# A nanobody interface on an antibiotic biosynthesis monooxygenase

The target was an antibiotic biosynthesis monooxygenase from Alphaproteobacteria. Its site comprised part of a helix, a short loop and the strand that follows, and the binder was a nanobody (VHH). All structures and outcomes were computed rather than measured, so each statement about binding is a prediction drawn from a modeled interface.

Target sequence: MPILIAGTIDFDPTRAEAAIRDGEPYIEASRREKGCIAYNWALDPLVPGRVHVYEEWEDEPALAGHFRDQSYVSMRDHLGQYGLIKSSVRKYRCDAVASVYDSKGVPRPDFQAEGE

Starting nanobody sequence: QVQLQESGGGLVQAGGSLRLSCTTSGFPSDLLALSWFRQAPGEEREFVGAINLFLLTTDYADSVKGRFTISRDNAKNTFYLQMNSLKTEDTAVYYCAASEYNIKNLRDESKYEYWGQGTQVTVSS

Backbone model:
């Protein structure tokens, strides 16, 4: 089952962009890890200093490997040096994954498969 | 609903040990600091020890260094204060306090937005 990690980290607004940019080696290393489907950190254009975190991992073993990887430890120490203020990051275990749009391009709120 | 609840207080003889627990639940964002404070009758509340939950660094008051240890049980959202080699001077109401903010001075009680109700520790001679 895929694991999503999503949320926000707030930094000193004057340092948030540098936190992401100077963290590039750790971000790139995480993207190359076994079972990493997505790994991204993005500035919020409307809330100064806010960074959005989005990660997707194939399963719990993949995420466990990430948490033991040196790139994860190094990134955490790195972020602590850039005026980290607040964090709200959660993990979600998916029991279903579906496209937002059905075969006719109609957005659907349900997870039922359509032969259309 | 946010909850911060201490337990494990009681009566113990000097030289003994006691473990306090602080159970946390219902927080809308991550906790970044957890601290223990204490207050003896007629005295101001004083810092005991704290942990920065992002960096996993600890700070302890000089009066408790080497005797008290803060730890965490991630599975239950519970934090512990292990108190060894207890002295009569350790008699106080012990409070856990928490913050969702990264706190530079962990000893500054004004920086903690959440407080437990306290648990009494009495160290007899």
């Amino acid at each position: 089952m895929p694991i999503l990690i999503a949320g926000t980290i707030d930094f000193d607004p004057t340092r948030a962009e540098a936190a992401i940019r100077d963290g590039e080696p750790y971000i790139e290393a995480s993207r190359r890890e076994k079972g990493c489907i997505a790994y991204n950190w993005a500035l919020d254009p409307l809330v100064p200093g806010r960074v959005h975190v989005y990660e997707e991992w194939e399963d719990e073993p993949a995420l466990a490997g990430h948490f033991r990887d040196q790139s994860y430890v190094s990134m955490r120490d790195h972020l602590g040096q850039y005026g980290l203020i607040k964090s709200s990051v959660r993990k979600y275990r998916c029991d279903a994954v579906a496209s937002v749009y059905d075969s006719k391009g109609v957005p659907r709120p349900d997870f039922q498969a359509e032969g259309e | 609903q946010v909850q911060l609840q201490e337990s494990g207080g009681g009566l113990v003889q000097a030289g003994g040990s006691l473990r306090l627990s602080c159970t946390t639940s219902g927080f809308p964002s991550d906790l970044l600091a957890l601290s223990w404070f204490r207050q003896a009758p007629g005295e101001e509340r004083e810092f005991v020890g704290a942990i920065n939950l992002f960096l996993l660094t600890t700070d302890y008051a000089d009066s408790v260094k080497g005797r008290f240890t803060i730890s965490r049980d991630n599975a239950k959202n519970t934090f512990y204060l292990q108190m060894n080699s207890l002295k009569t001077e350790d008699t106080a109401v012990y409070y856990c306090a928490a913050s969702e903010y990264n706190i530079k001075n962990l000893r500054d009680e004004s920086k903690y937005e959440y407080w437990g109700q306290g648990t009494q520790v009495t160290v007899s001679s």

Residues are numbered sequentially along each chain, not by an antibody scheme. In the starting model, the binder's CDR1 loop lay along the target strand: S29 rested on target S88, D30 hydrogen-bonded to target S87 and V89, and L32 lay against target K86. In CDR2, F54 covered target R76, L79 and G80 of the helix and L84 of the loop. In CDR3, Y101 met target I85 and K86, while N102 hydrogen-bonded to the target backbone at L84 and I85.

Every change was made in the binder. Each variant was built from and compared with the incumbent, the best design up to that point.

## The helix patch and the strand edge

F54→Y, in CDR2, was predicted to impair binding severely. Phenylalanine had fitted against target R76, L79, G80 and L84, whereas the tyrosine variant could not be placed reliably. Tyrosine adds only a hydroxyl, which suggests that a polar group at the ring tip was poorly accommodated near the target's leucines.

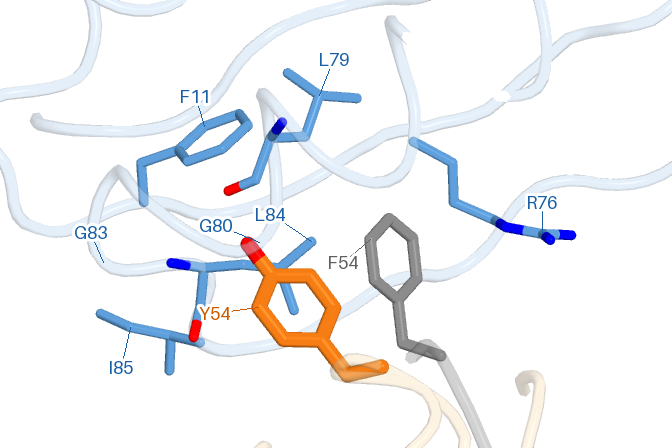
F54→Y laid onto the earlier design's pose near target R76, L79, G80 and L84, with the old side chain gray, the new one orange and target residues blue. These views use one predicted model apiece and draw its polar contacts as dashes; the text counts only contacts that most of the models share.

With S29→E in CDR1, predicted affinity was lower. Serine had rested on target S88, but glutamate found no lasting partner, and the neighboring binder D30 lost its hydrogen bonds and packing with target S87. A salt bridge appeared between binder E100 and target K86, but apparently did not make up for the disturbed strand pairing.

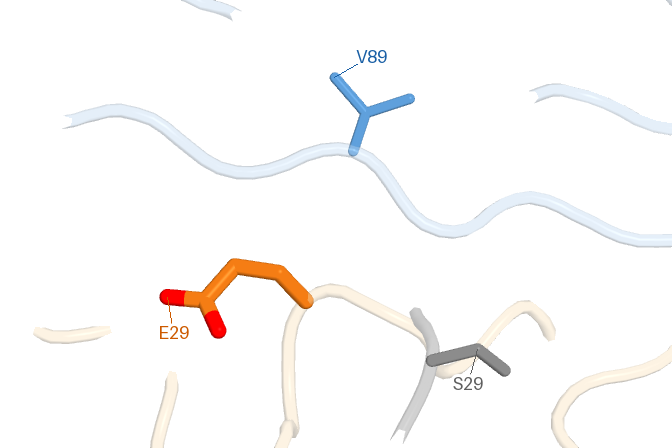
S29→E near target V89, with the old binder laid onto the new pose.

L32→F, also in CDR1, was expected to reduce affinity. Leucine had lain against target K86, and with phenylalanine the binding geometry became uncertain. A rigid ring may have fitted beside the lysine's hydrocarbon stem less well than the smaller leucine did. The starting design remained the incumbent.

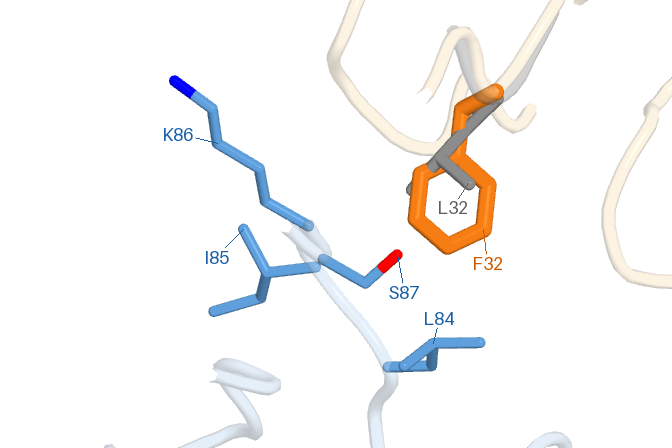
L32→F beside target L84, I85, K86 and S87.

## The rim of the site and its central contacts

L55→Q/Y101→I, spanning CDR2 and CDR3, was predicted to improve binding. Binder L55 had only grazed target R76 and G80, whereas glutamine settled against G80. Isoleucine kept the tyrosine's contacts with target I85 and K86. A polar residue may suit the rim of the helix patch, and a compact aliphatic one may suit I85, but neither change was tested alone. Both were carried forward in the new incumbent.

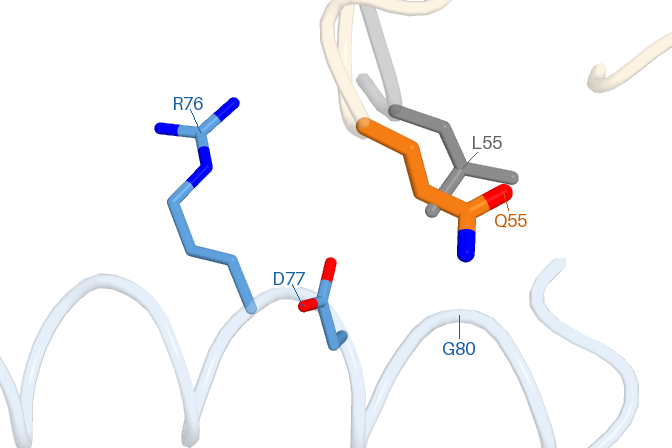
L55→Q beside target R76, D77 and G80.

For P28→L in CDR1, predicted affinity was much lower. The proline's backbone had hydrogen-bonded to target R90, and the leucine variant gave no dependable model of the complex. Leucine has the same backbone carbonyl, so proline's contribution may have been to hold the loop in a shape that presented it.

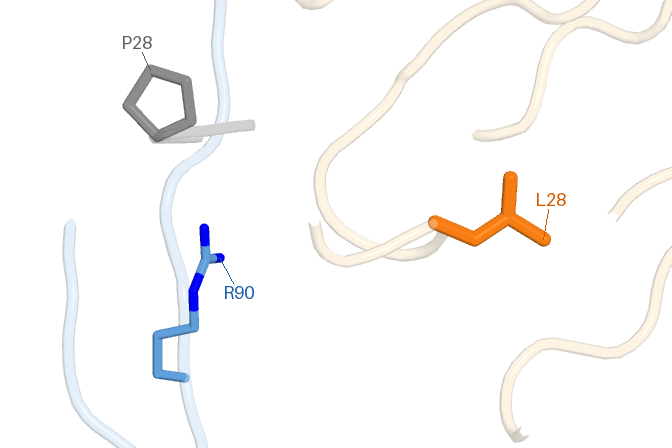
P28→L laid onto the earlier design's pose beside target R90.

S29→F/Q55→G/I101→Y altered all three CDRs and was expected to reduce affinity sharply. The replaced residues had contacted target S88, G80, and I85 with K86, respectively, and no clear binding mode remained. Tyrosine at binder position 101 had been compatible with the starting interface, which casts suspicion on the bulky F29 or the flexible G55, though the effects could not be separated.

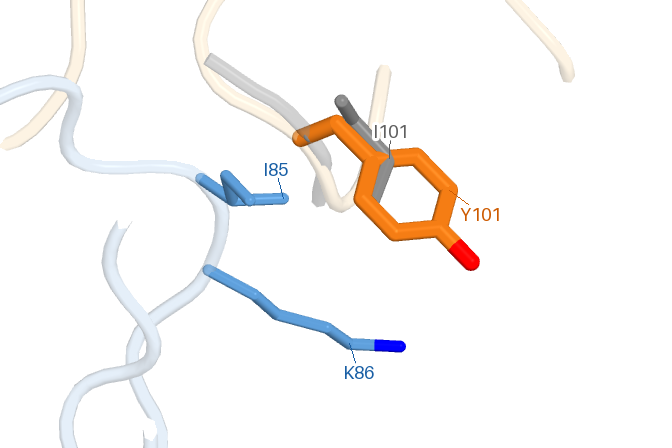
I101→Y laid onto the earlier design's pose beside target I85 and K86.

S29→Q/F54→Q/N102→I was predicted to impair binding greatly, and the variant's position on the target was unresolved. The changes lengthened the side chain facing target S88, removed the ring covering the helix patch, and took away the amide that bonded to the backbone of target L84. Any of these could have contributed.

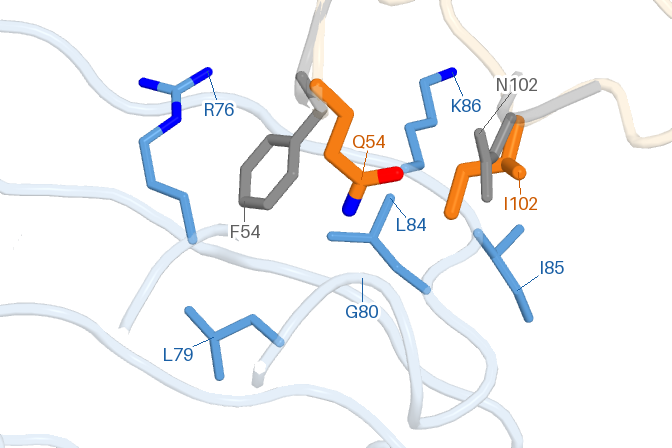
F54→Q/N102→I laid onto the earlier design's pose among target R76, L79, G80, L84, I85 and K86.

## Along the target strand

E100→D shortened an acidic side chain in CDR3, and predicted affinity was lower. Glutamate had only brushed target I85 and K86, while aspartate formed a salt bridge with K86. Elsewhere, binder D30 gained a hydrogen bond to the backbone of target S88, and binder P28 lost its bond to target R90. These contacts do not readily explain the result, although surface salt bridges often yield little because both charges are already well solvated.

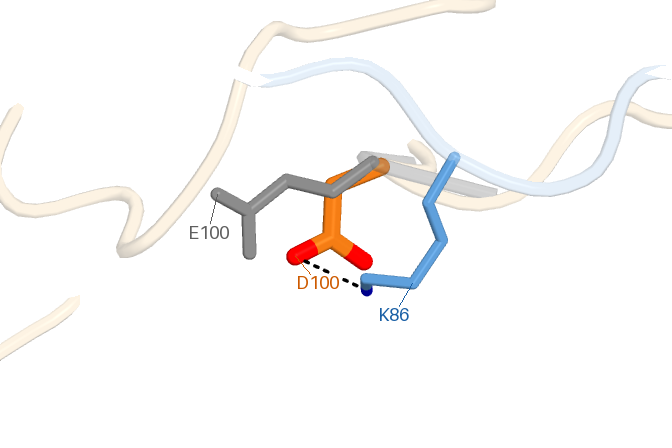
E100→D beside target K86.

S29→V, in CDR1, was expected to reduce affinity markedly. Serine had fitted against target S88, but with valine no trustworthy arrangement of the complex emerged. This single change showed how sensitive the position was to even modest added bulk. Valine branches close to the backbone and may have crowded the strand, whereas the more flexible glutamate tried earlier could turn away at a smaller cost.

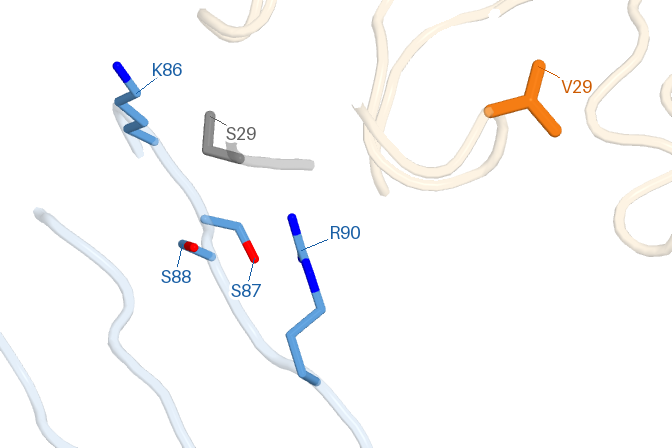
S29→V laid onto the earlier design's pose near target K86, S87, S88 and R90.

The CDR1 and CDR3 pair S29→Y/N102→R gave a far lower predicted affinity. Binder S29 had touched target S88, and binder N102 had packed and hydrogen-bonded with target L84 and I85. The variant's model was too uncertain to assign new contacts. Crowding at position 29 would fit the earlier results, but a penalty from the long, charged arginine could not be excluded.

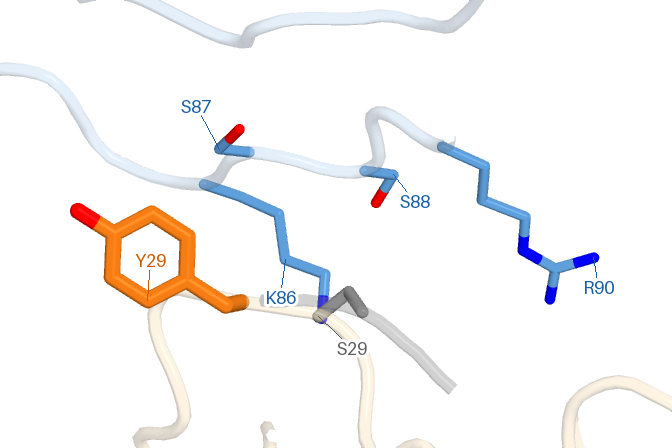
S29→Y near target K86, S87, S88 and R90.

## CDR2 against the helix

L53→H, in CDR2, was predicted to impair binding substantially. Leucine had made only glancing contact with target R76, yet the histidine variant lacked a credible placement. So faint a contact does not account for the loss, and the leucine may instead have supported the shape of its own loop.

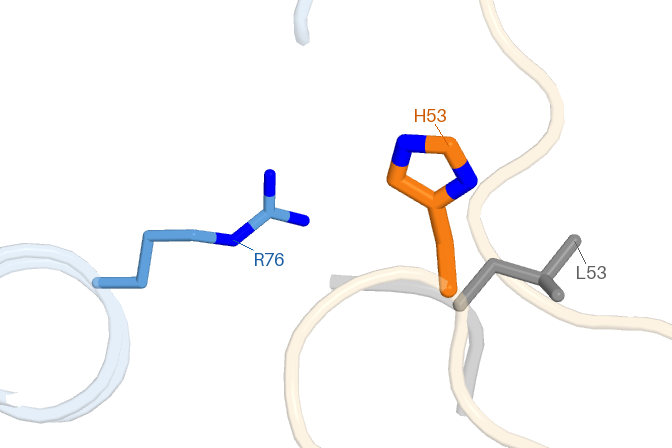
L53→H laid onto the earlier design's pose beside target R76.

With S29→E/F54→Y/I101→A, predicted affinity was much lower. The original side chains had engaged target S88, the helix patch, and I85 with K86, and their replacements left the interface undefined. The changes at 29 and 54 had each been unfavorable alone in the starting design, so little could be inferred about alanine at 101. The L55→Q/Y101→I design was still the incumbent.

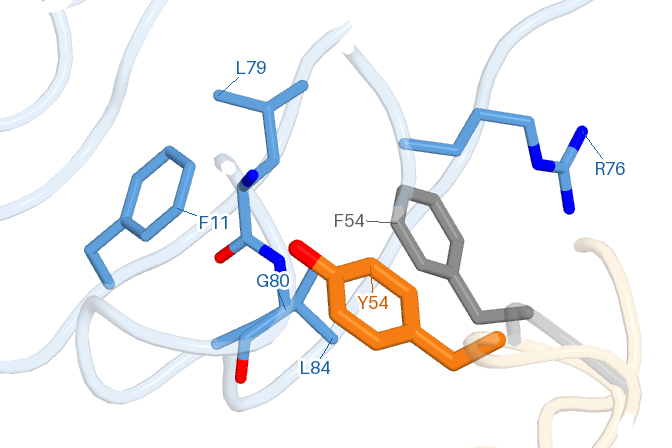
F54→Y laid onto the earlier design's pose near target F11, R76, L79, G80 and L84.

F54→W, in CDR2, was expected to enhance affinity. Tryptophan retained the packing against target R76, L79 and L84, though not G80, and the hydrogen bond from its own backbone to R76 persisted. Its side chain also donated a hydrogen bond to the backbone of R76. The indole thus appeared to offer a broad hydrophobic face with a polar group placed where a partner was available, which tyrosine's hydroxyl may have lacked. This variant became the incumbent.

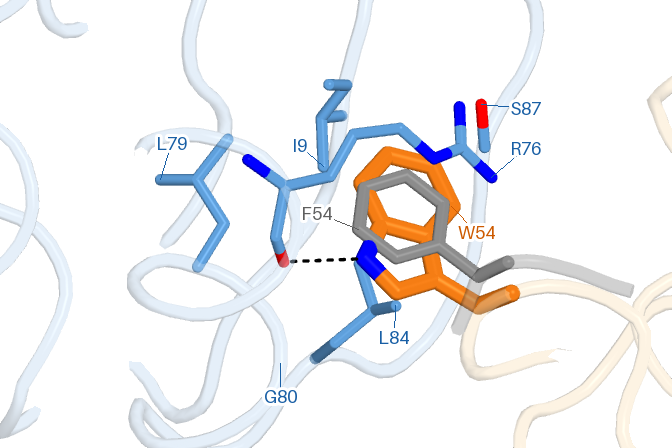
F54→W among target I9, R76, L79, G80, L84 and S87.

## The polar flanks and the connecting loop

S29→T/Q55→N/E100→Q, a conservative change in each CDR, was predicted to impair binding strongly. Threonine touched target K86 as well as S88, but the binder shifted and its P28 lost the hydrogen bond to target R90. Asparagine gave up the glutamine's by then faint contacts with target R76, D77 and G80, while binder position 100 still only skimmed target I85 and K86. Threonine branches like valine and was a plausible cause of the shift, although it was not tested alone.

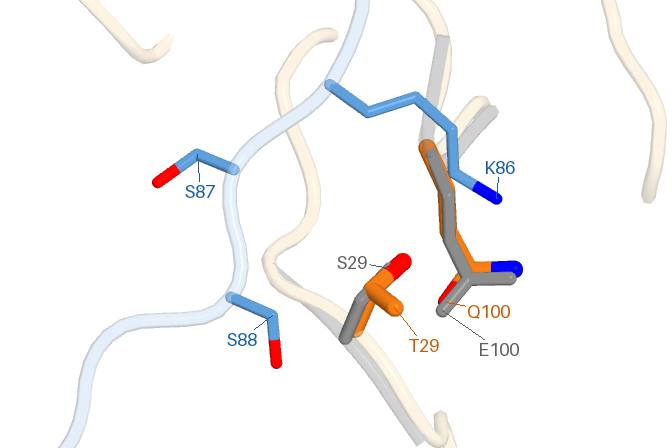
S29→T/E100→Q near target K86, S87 and S88.

For N102→W/K104→E/R107→S, all in CDR3, predicted affinity was higher. Tryptophan lost the asparagine's hydrogen bond to the backbone of target L84, but kept the packing on L84 and I85 and the main-chain pairing with I85. Its larger ring may have covered these hydrophobic residues more fully. Binder positions 104 and 107 had no persistent target contact before or after, although their changes made the loop less positive and could have acted indirectly. The gain therefore belonged to the set, which was kept whole in the new incumbent.

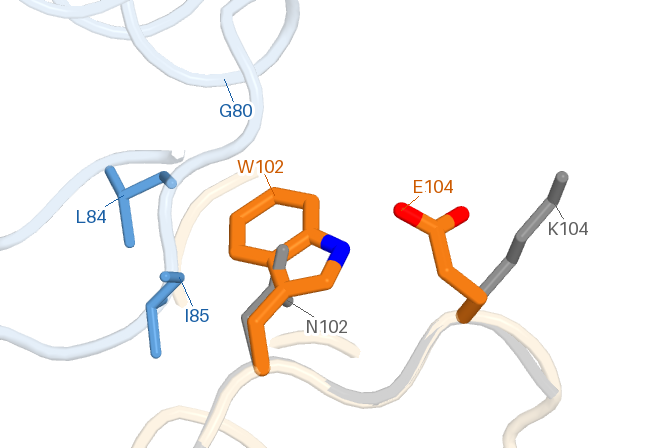
N102→W/K104→E shown with target G80, L84 and I85.

## The assembled interface

The best design overall carried F54→W/L55→Q/Y101→I/N102→W/K104→E/R107→S. Its predicted affinity was far higher than that of the starting nanobody, and its interface was modeled with confidence.

Final nanobody sequence: QVQLQESGGGLVQAGGSLRLSCTTSGFPSDLLALSWFRQAPGEEREFVGAINLWQLTTDYADSVKGRFTISRDNAKNTFYLQMNSLKTEDTAVYYCAASEIWIENLSDESKYEYWGQGTQVTVSS

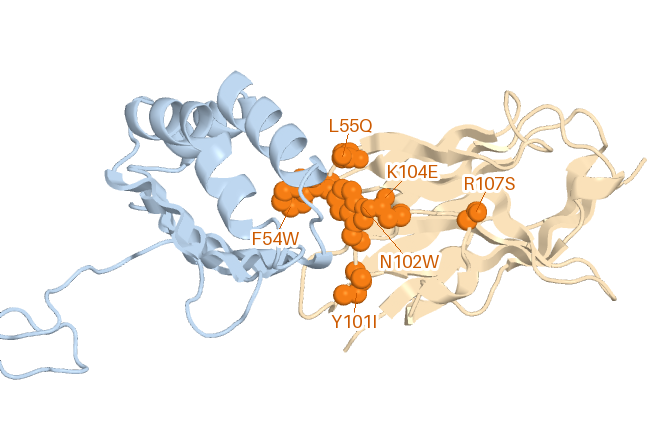
The whole final complex, with the target pale blue, the binder pale orange and side chains that differ from the start as orange spheres.

The predictions favored a binder that paired with the target strand through its backbone and covered the adjacent hydrophobic surface with large rings. In CDR1 this meant a proline at 28, a small serine at 29 against target S88, and a leucine at 32 against target K86. Binder D30 supplied hydrogen bonds to target S87 and V89, but was never varied. At position 54, tryptophan was the preferred cover for target R76, L79 and L84. In CDR3, an aliphatic I101 on target K86 and an aromatic W102 on target L84 and I85 were favored, although these, like Q55, E104 and S107, were supported only in combination.

The predictions argued against larger or branched side chains at binder position 29, phenylalanine at 32, tyrosine at 54, and the replacement of P28 by leucine or L53 by histidine. They also gave no reason to pursue a salt bridge to target K86, since both variants that gained one had lower predicted affinity.